The target is co-chaperone protein p23 from Mesangiospermae.

Target sequence: MSRHPEVKWAQRTDKVFITVLLPDSKNAKVNLDPEGVFTFSANAGADNNLYELKLDLHDKVNVEESKINYGVRSIFCILEKAEKVWWKKLLRGDVKPPHYVKVDWDKWVDEDEESGQEVTKPDANKAEGDAKPEQAAGTSEK

Starting minibinder sequence: QNEEDEEARKEKYKRLFRKLIRLMRKNPDIFSEEEIAEYEKRMDEMDLKELQEAMDEIMYELQSQ

Folding the sequences together gives this model.
């Protein structure tokens, strides 16, 4: 009997966010290959059941630059796309997405907004006057 | 405090829903104007769970092409 954790995803032109929602998982392991095959396995729940999934992603990824964070409530992955282009959908081929794969609405942007909204996120940096206050732009009004 | 967070998240989801309405209009073969109008009419009455469920349904239809 196959058990699948819920998966949420979103993208940018250059990366894909994948969150595997599986609280208090044990032996969690993500495997990612350059061809875009994403696999996950872990044990969770009071009965220590096995949870697995496989995602054949739309296109290739850069494994060395991708990051996997094994958290208490979820496993959060930032996958770097090998080619920096917007993906029409998450999974390759003419397949319907599985019902356990859903959009991460908190991270969702549409393609038009990303390409038209090159907005720096300075709060993440909070370094408006940080290590290099005159950054290459030489912000005149600081 | 929990009430303010829920209201803020609800407002965020309503903003996202309006973006999805725009996407639905770009896909007239999938969504009729009548369907879109029904979603627009009902969104102000939806709670967070209903908003998320509606958005999930819309996105599933868009991705089933």
């Amino acid at each position: 009997m196959s058990r699948h954790p819920e998966v949420k995803w979103a993208q940018r032109t250059d990366k894909v966010f994948i969150t595997v929602l599986l609280p208090d998982s044990k032996n969690a392991k993500v495997n990612l290959d350059p061809e875009g095959v994403f696999t996950f396995s872990a044990n969770a729940g009071a009965d220590n059941n096995l949870y697995e999934l496989k995602l054949d992603l739309h296109d290739k990824v850069n494994v060395e630059e991708s990051k996997i964070n094994y958290g208490v409530r979820s496993i959060f992955c930032i996958l770097e796309k090998a080619e920096k282009v917007w993906w029409k959908k998450l999974l390759r081929g003419d397949v319907k997405p599985p019902h356990y794969v859903k959009v991460d609405w908190d991270k969702w942007v549409d393609e038009d907004e990303e390409s038209g909204q090159e907005v720096t996120k300075p709060d993440a940096n909070k370094a408006e006057g940080d290590a290099k206050p005159e950054q290459a732009a030489g912000t005149s009004e600081k | 405090q929990n009430e303010e967070d829920e209201e803020a998240r609800k407002e965020k989801y309503k903003r996202l829903f309006r973006k999805l309405i725009r996407l639905m209009r770009k896909n007239p073969d999938i969504f009729s104007e009548e369907e879109i109008a029904e979603y627009e009419k009902r969104m102000d009455e939806m709670d967070l769970k209903e908003l998320q469920e509606a958005m999930d349904e819309i996105m599933y239809e868009l991705q089933s092409q």

All structures and binding outcomes described here come from computation, and none has been measured.

The first step introduces p.Asp56Tyr + p.Met59Ile into the starting binder, which serves as the parent sequence until a variant improves on it. In simulations of the complex, this variant is predicted to bind less favorably than the parent sequence. On binder helix 3, Asp56 hydrogen-bonds to target Trp105, whereas Tyr56 only grazes nearby residues. Ile59 keeps methionine's packing against target Val103 and Trp105 but misses Trp108. Either loss could matter.

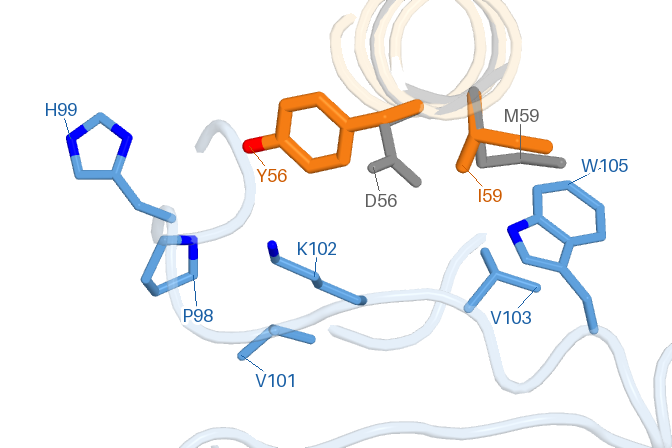
Mutations p.Asp56Tyr + p.Met59Ile near target Lys102, Val103 and Trp105, with the old binder laid onto the new pose, old side chains gray, new ones orange and target residues blue. Dashes in these pictures mark polar contacts in a single prediction; the discussion ignores those that don't recur across predictions.

For p.Tyr13Val + p.Lys19His + p.Leu23Val, all on binder helix 1, predicted binding strength seems lower than for the parent sequence. Val13 loses the tyrosine's contact with target Trp105. His19 gives up lysine's packing against target Trp108 and its salt bridge to Glu113, while binder position 23 remains peripheral. The smaller side chains may simply cover less of the target.

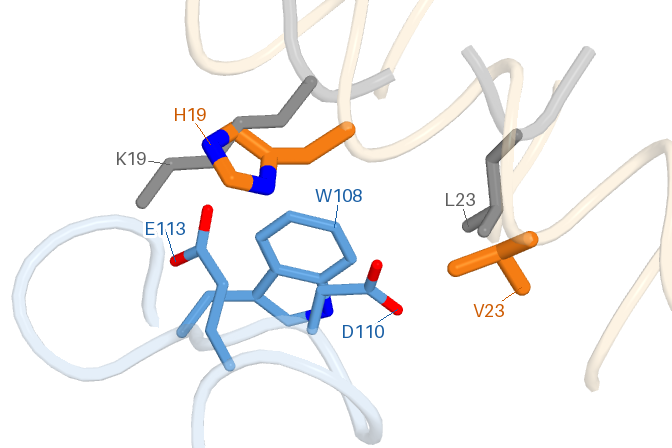
Mutations p.Lys19His + p.Leu23Val beside target Trp108, Asp110 and Glu113.

The affinity of p.Leu16Glu + p.Leu20Phe is estimated to be far lower than that of the parent sequence. Both helix 1 leucines rest against target Trp105, and Leu20 also meets Trp108. The variant cannot be placed reliably, so its contacts are unknown. A carboxylate beside an indole ring, or extra bulk, could plausibly disturb this nonpolar patch.

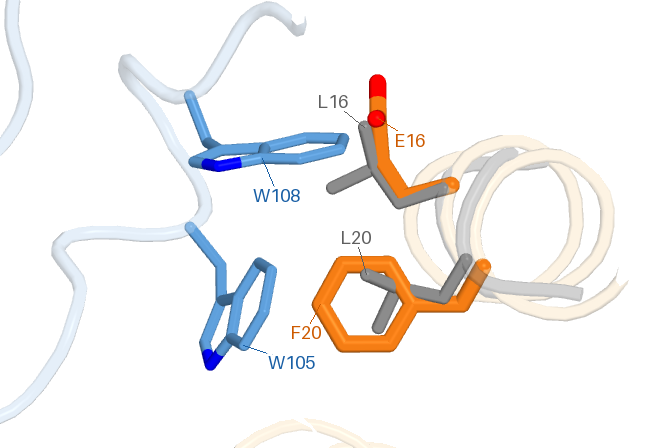
Variant p.Leu16Glu + p.Leu20Phe laid onto the earlier pose, with target Trp105 and Trp108.

The next step, p.Lys26Tyr + p.Asp56Tyr, gives a variant computed to bind far less favorably than the parent sequence. It removes the binder lysine that pairs with target Asp112 and the aspartate that hydrogen-bonds to target Trp105. No dependable arrangement of the complex emerges, so blaming the loss of these polar links remains an inference.

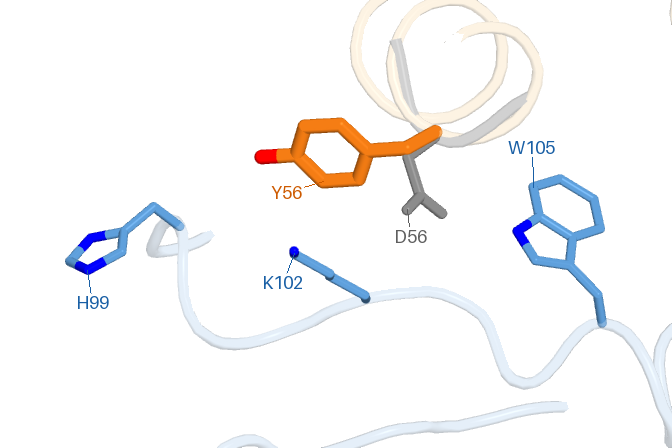
Mutation p.Asp56Tyr laid onto the earlier pose, near target His99, Lys102 and Trp105.

Modelled binding strength for p.Gln1Ser + p.Gln52Ala + p.Tyr60Ala seems higher than for the parent sequence. Binder position 1 makes no lasting contact, position 52 stays marginal, and Ala60 loses tyrosine's packing against target Pro97. The gains lie on helix 1, where Lys12 bonds to the backbone of target Trp108, Tyr13 lies against target Asp106, and Arg15 pairs with target Glu113, although some packing on the tryptophans is lost. Trimming helix 3 may let the binder settle differently, but no single mutation can be credited. All three pass into the new parent sequence.

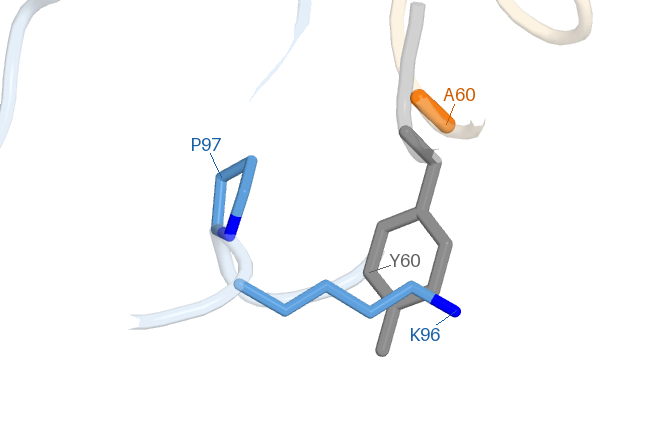
Mutation p.Tyr60Ala beside target Lys96 and Pro97.

With p.Tyr13Arg + p.Lys19His, estimated affinity falls far below that of the parent sequence. Binder Tyr13 both contacts target Trp105 and hydrogen-bonds to Asp106, whereas arginine offers only a salt bridge to Asp106. His19 hydrogen-bonds to target Asp110 in place of lysine's salt bridges to Asp110 and Glu113. The new polar contacts apparently cannot replace what is lost.

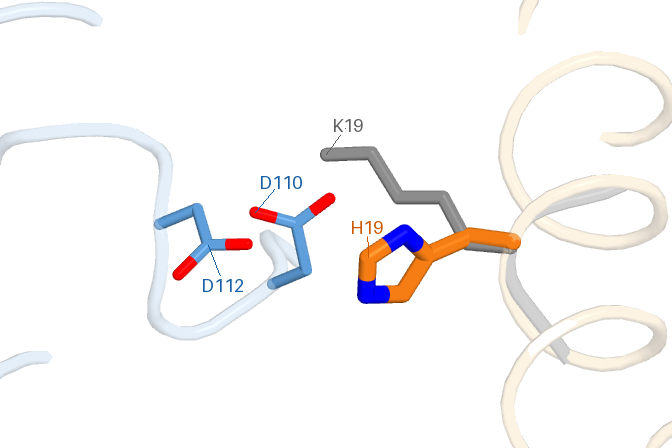
Mutation p.Lys19His near target Asp110 and Asp112, with the old binder laid onto the new pose.

In simulations, p.Arg9Thr + p.Lys19Leu is predicted to bind much less favorably than the parent sequence. Binder Thr9 loses the salt bridge to target Asp106, and Leu19 loses those to Asp110 and Glu113. Helix 3 gains some packing, but stripping positive charge from helix 1 probably suits this acidic target loop poorly.

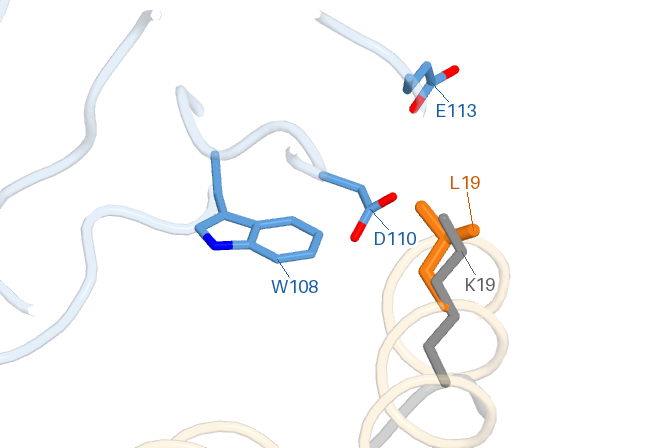
Mutation p.Lys19Leu beside target Trp108, Asp110 and Glu113.

Computed binding strength for p.Arg9Lys + p.Arg15Lys + p.Gln63Ile seems far lower than for the parent sequence. Binder Lys9 still pairs with target Asp106, and Ile63 still touches target Pro97. The evident loss is the salt bridge from binder position 15 to target Glu113, which hardly explains so large a drop.

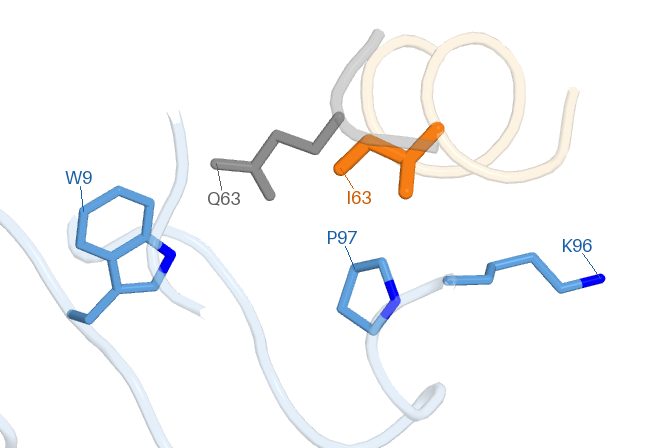
Mutation p.Gln63Ile near target Trp9, Lys96 and Pro97.

The affinity of p.Arg9Asn + p.Lys12Glu is estimated to be lower than that of the parent sequence. Binder Asn9 abandons target Asp106, and Glu12 loses lysine's hydrogen bonds to the backbone of Asp106 and Trp108. Unlike an ammonium group, a carboxylate cannot donate such bonds, and the acidic loop may repel it. The binder shifts, gaining contacts farther along helix 1 while its Tyr13 lets go of Asp106.

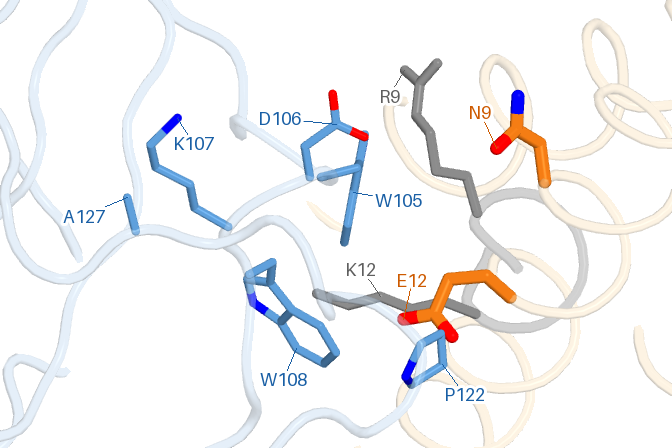
Mutations p.Arg9Asn + p.Lys12Glu beside target Trp105, Asp106, Lys107 and Trp108.

Simulated with the target, p.Tyr13Lys + p.Met59Val is expected to bind far less favorably than the parent sequence. Binder Lys13 finds no stable partner, and Val59 retains target Val103 but not Trp105. The pose moves, and binder Lys12 loses its backbone hydrogen bonds. Withdrawing packing from Trp105 on both helices at once is a likely cause.

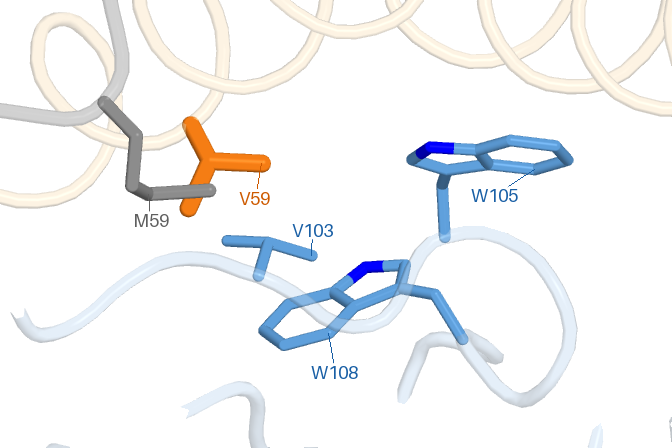
Mutation p.Met59Val near target Val103, Trp105 and Trp108.

For p.Arg15Val + p.Leu16Phe + p.Lys19Arg, predicted binding seems much weaker than for the parent sequence. Binder Phe16 meets target Trp108 as leucine does. Val15, however, loses the salt bridge to target Glu113, and Arg19 lies against Trp108 and Glu113 without reproducing lysine's ion pairs. Extra packing on Trp108 elsewhere does not appear to compensate.

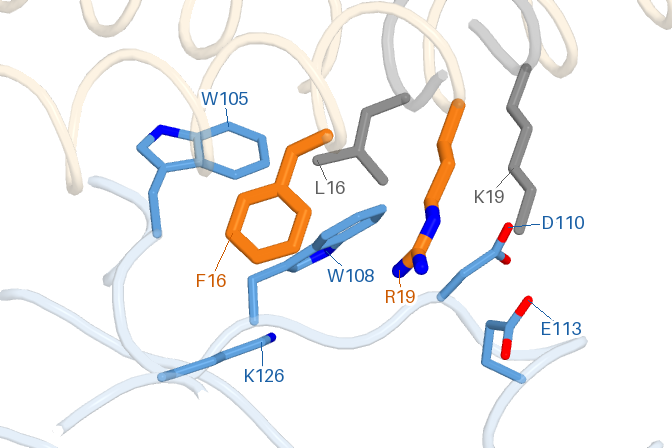
Mutations p.Leu16Phe + p.Lys19Arg with target Trp105, Trp108, Asp110 and Glu113.

The affinity of p.Lys19Ala + p.Leu23Lys is estimated to be higher than that of the parent sequence. Binder Ala19 gives up lysine's salt bridges but stays against target Asp110. One helical turn along, Lys23 replaces a leucine that had no lasting contact and takes over the pairing with Asp110. Binder Met59 regains target Trp108, and Gln63 moves from target Pro97 to Lys89. The charge may be better placed at position 23, though neither mutation is tested alone. Both are carried forward into the parent sequence.

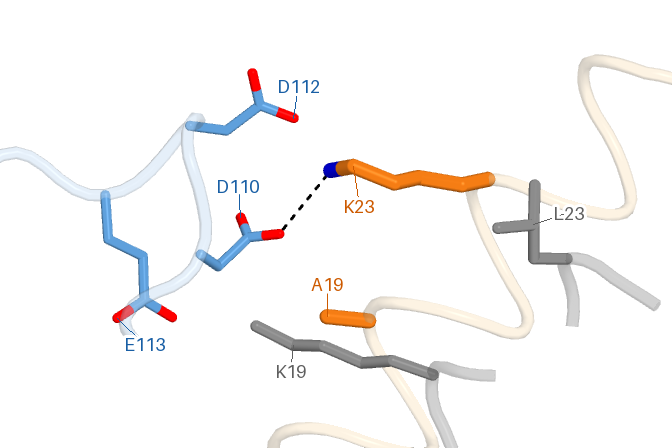
Mutations p.Lys19Ala + p.Leu23Lys beside target Asp110, Asp112 and Glu113.

In simulations, p.Ala19Lys + p.Glu34Gly + p.Asp56Asn is predicted to bind less favorably than this parent sequence. Binder Lys19 pairs with target Asp110, Asp112 and Glu113, while Asn56 keeps the hydrogen bond to target Trp105 and adds one to the backbone of Val103. These richer contacts do not explain the result. Gly34, away from the interface, might destabilize binder helix 2.

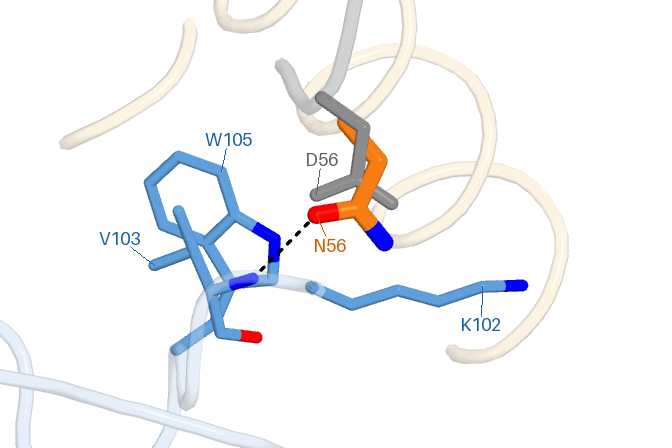
Mutation p.Asp56Asn near target Lys102, Val103 and Trp105.

Modelled binding strength for p.Ala19Lys + p.Arg25Lys seems lower than for the parent sequence. Binder Lys19 forms salt bridges to target Asp110 and Glu113, position 25 stays out of contact, and binder Gln63 leaves target Lys89. With Lys23 already serving Asp110, another lysine may add little.

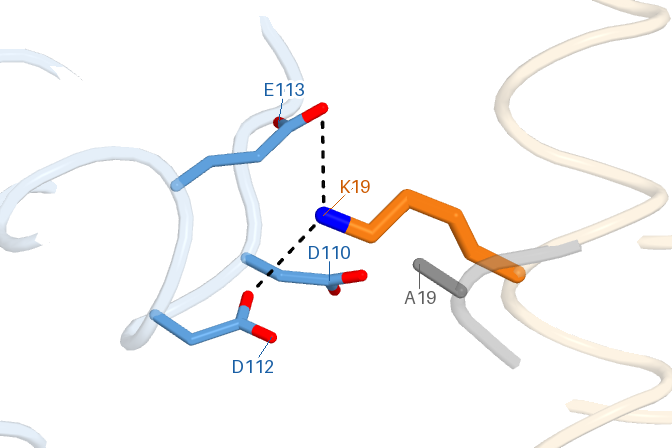
Mutation p.Ala19Lys beside target Asp110, Asp112 and Glu113.

For p.Lys12Trp + p.Met55Ile + p.Gln63Glu, estimated affinity is far lower than that of the parent sequence. Beforehand, binder Lys12 bonds to the backbone of target Asp106, Met55 rests on target Trp105, and Gln63 meets target Lys89. The variant's placement is too uncertain to assign contacts. A bulky ring replacing lysine, or a branched side chain replacing flexible methionine, could each contribute.

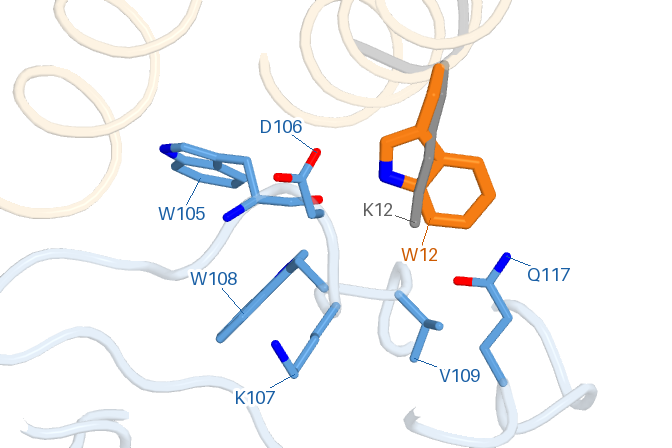
Mutation p.Lys12Trp laid onto the earlier pose, near target Trp105, Asp106, Lys107 and Trp108.

In the simulated complex, p.Leu16Lys + p.Ala19Lys is computed to bind about as favorably as the parent sequence. Binder Lys16 keeps leucine's contact with target Trp108 and trades packing on Trp105 for hydrogen bonds to the backbone of Trp105, Asp106 and Trp108. Lys19 pairs with target Asp112, the pose shifts, and binder Lys12 loses its backbone bond. Gains and losses seem to cancel, and the parent sequence is retained.

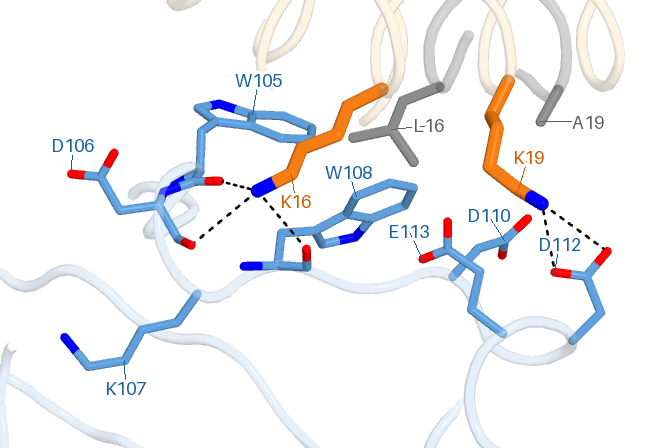
Mutations p.Leu16Lys + p.Ala19Lys with target Trp105, Asp106, Trp108, Asp110 and Asp112.

Predicted binding strength for p.Glu61Asp + p.Ser64Ala seems level with the parent sequence. These positions near the end of binder helix 3 previously have little or no contact. Now Asp61 forms a salt bridge with target Lys96, and Ala64 lies against it. Such peripheral contacts may be worth little in competition with water, and neither mutation is kept.

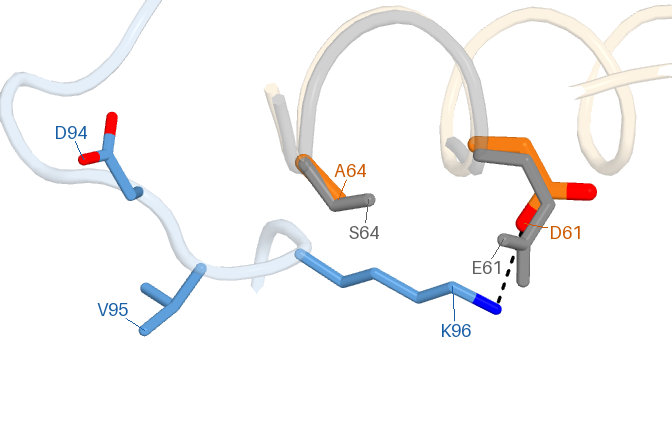
Mutations p.Glu61Asp + p.Ser64Ala beside target Asp94, Val95 and Lys96.

The affinity of p.Ala19Lys + p.Asp47Asn is estimated to be lower than that of the parent sequence. Binder Lys19 exchanges alanine's packing for salt bridges to target Asp110 and Glu113, and loop position 47 stays clear of the target. The contacts offer no explanation, but the recurring pattern suggests that alanine suits position 19 once Lys23 is present.

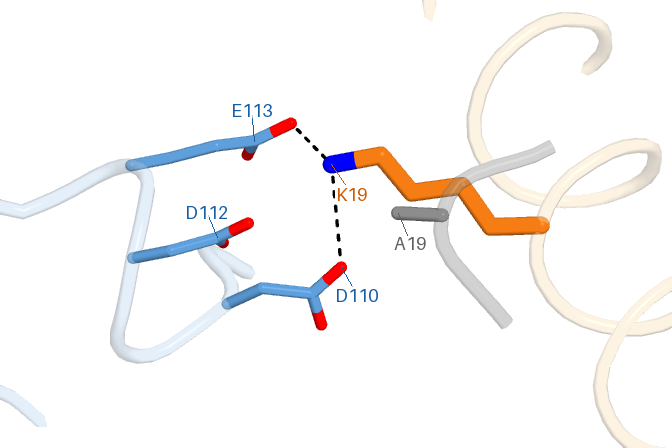
Mutation p.Ala19Lys near target Asp110, Asp112 and Glu113.

The best design overall is p.Gln1Ser + p.Lys19Ala + p.Leu23Lys + p.Gln52Ala + p.Tyr60Ala. It is predicted to bind far more favorably than the starting binder, through a confidently modelled interface.

Final sequence: SNEEDEEARKEKYKRLFRALIRKMRKNPDIFSEEEIAEYEKRMDEMDLKELAEAMDEIMAELQSQ

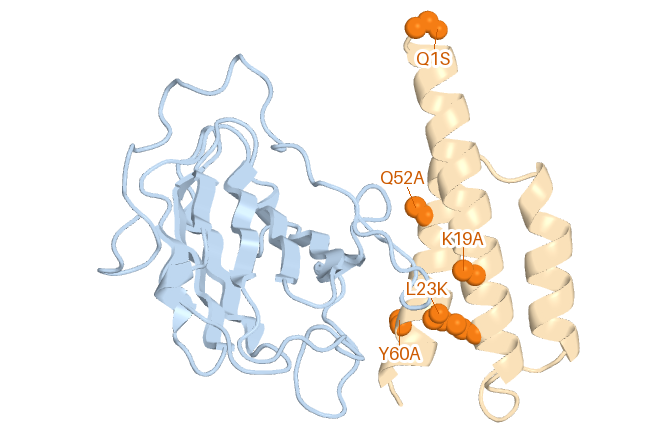
The whole final complex, with the target pale blue, the binder pale orange and side chains that differ from the start as orange spheres.

The predictions favor a binder that surrounds target Trp105 and Trp108 with nonpolar surface and meets the neighboring acidic residues with positive charge. Binder Tyr13, Leu16, Leu20, Met55 and Met59 supply the aromatic and aliphatic packing, and Asp56 offers Trp105 a compact hydrogen-bond acceptor. Target Asp106 is held by the charge of binder Arg9, the hydroxyl of Tyr13 and a bond from Lys12 to its backbone. Target Asp110 is best served by a small residue at binder position 19 together with lysine at 23. At the edge, binder Gln63 and Gln65 reach target Lys89 and Lys88, and alanine suffices at binder positions 52 and 60.

Because mutations always come in groups, the warnings are tentative. The predictions disfavor variants that replace binder Tyr13 or Lys12, put branched side chains in place of Met55 or Met59, place tyrosine at 56, or bring acidic residues to 12 or 16. Nor do they reliably reward additional salt bridges, since the placement of a charge appears to matter more than the number of ion pairs.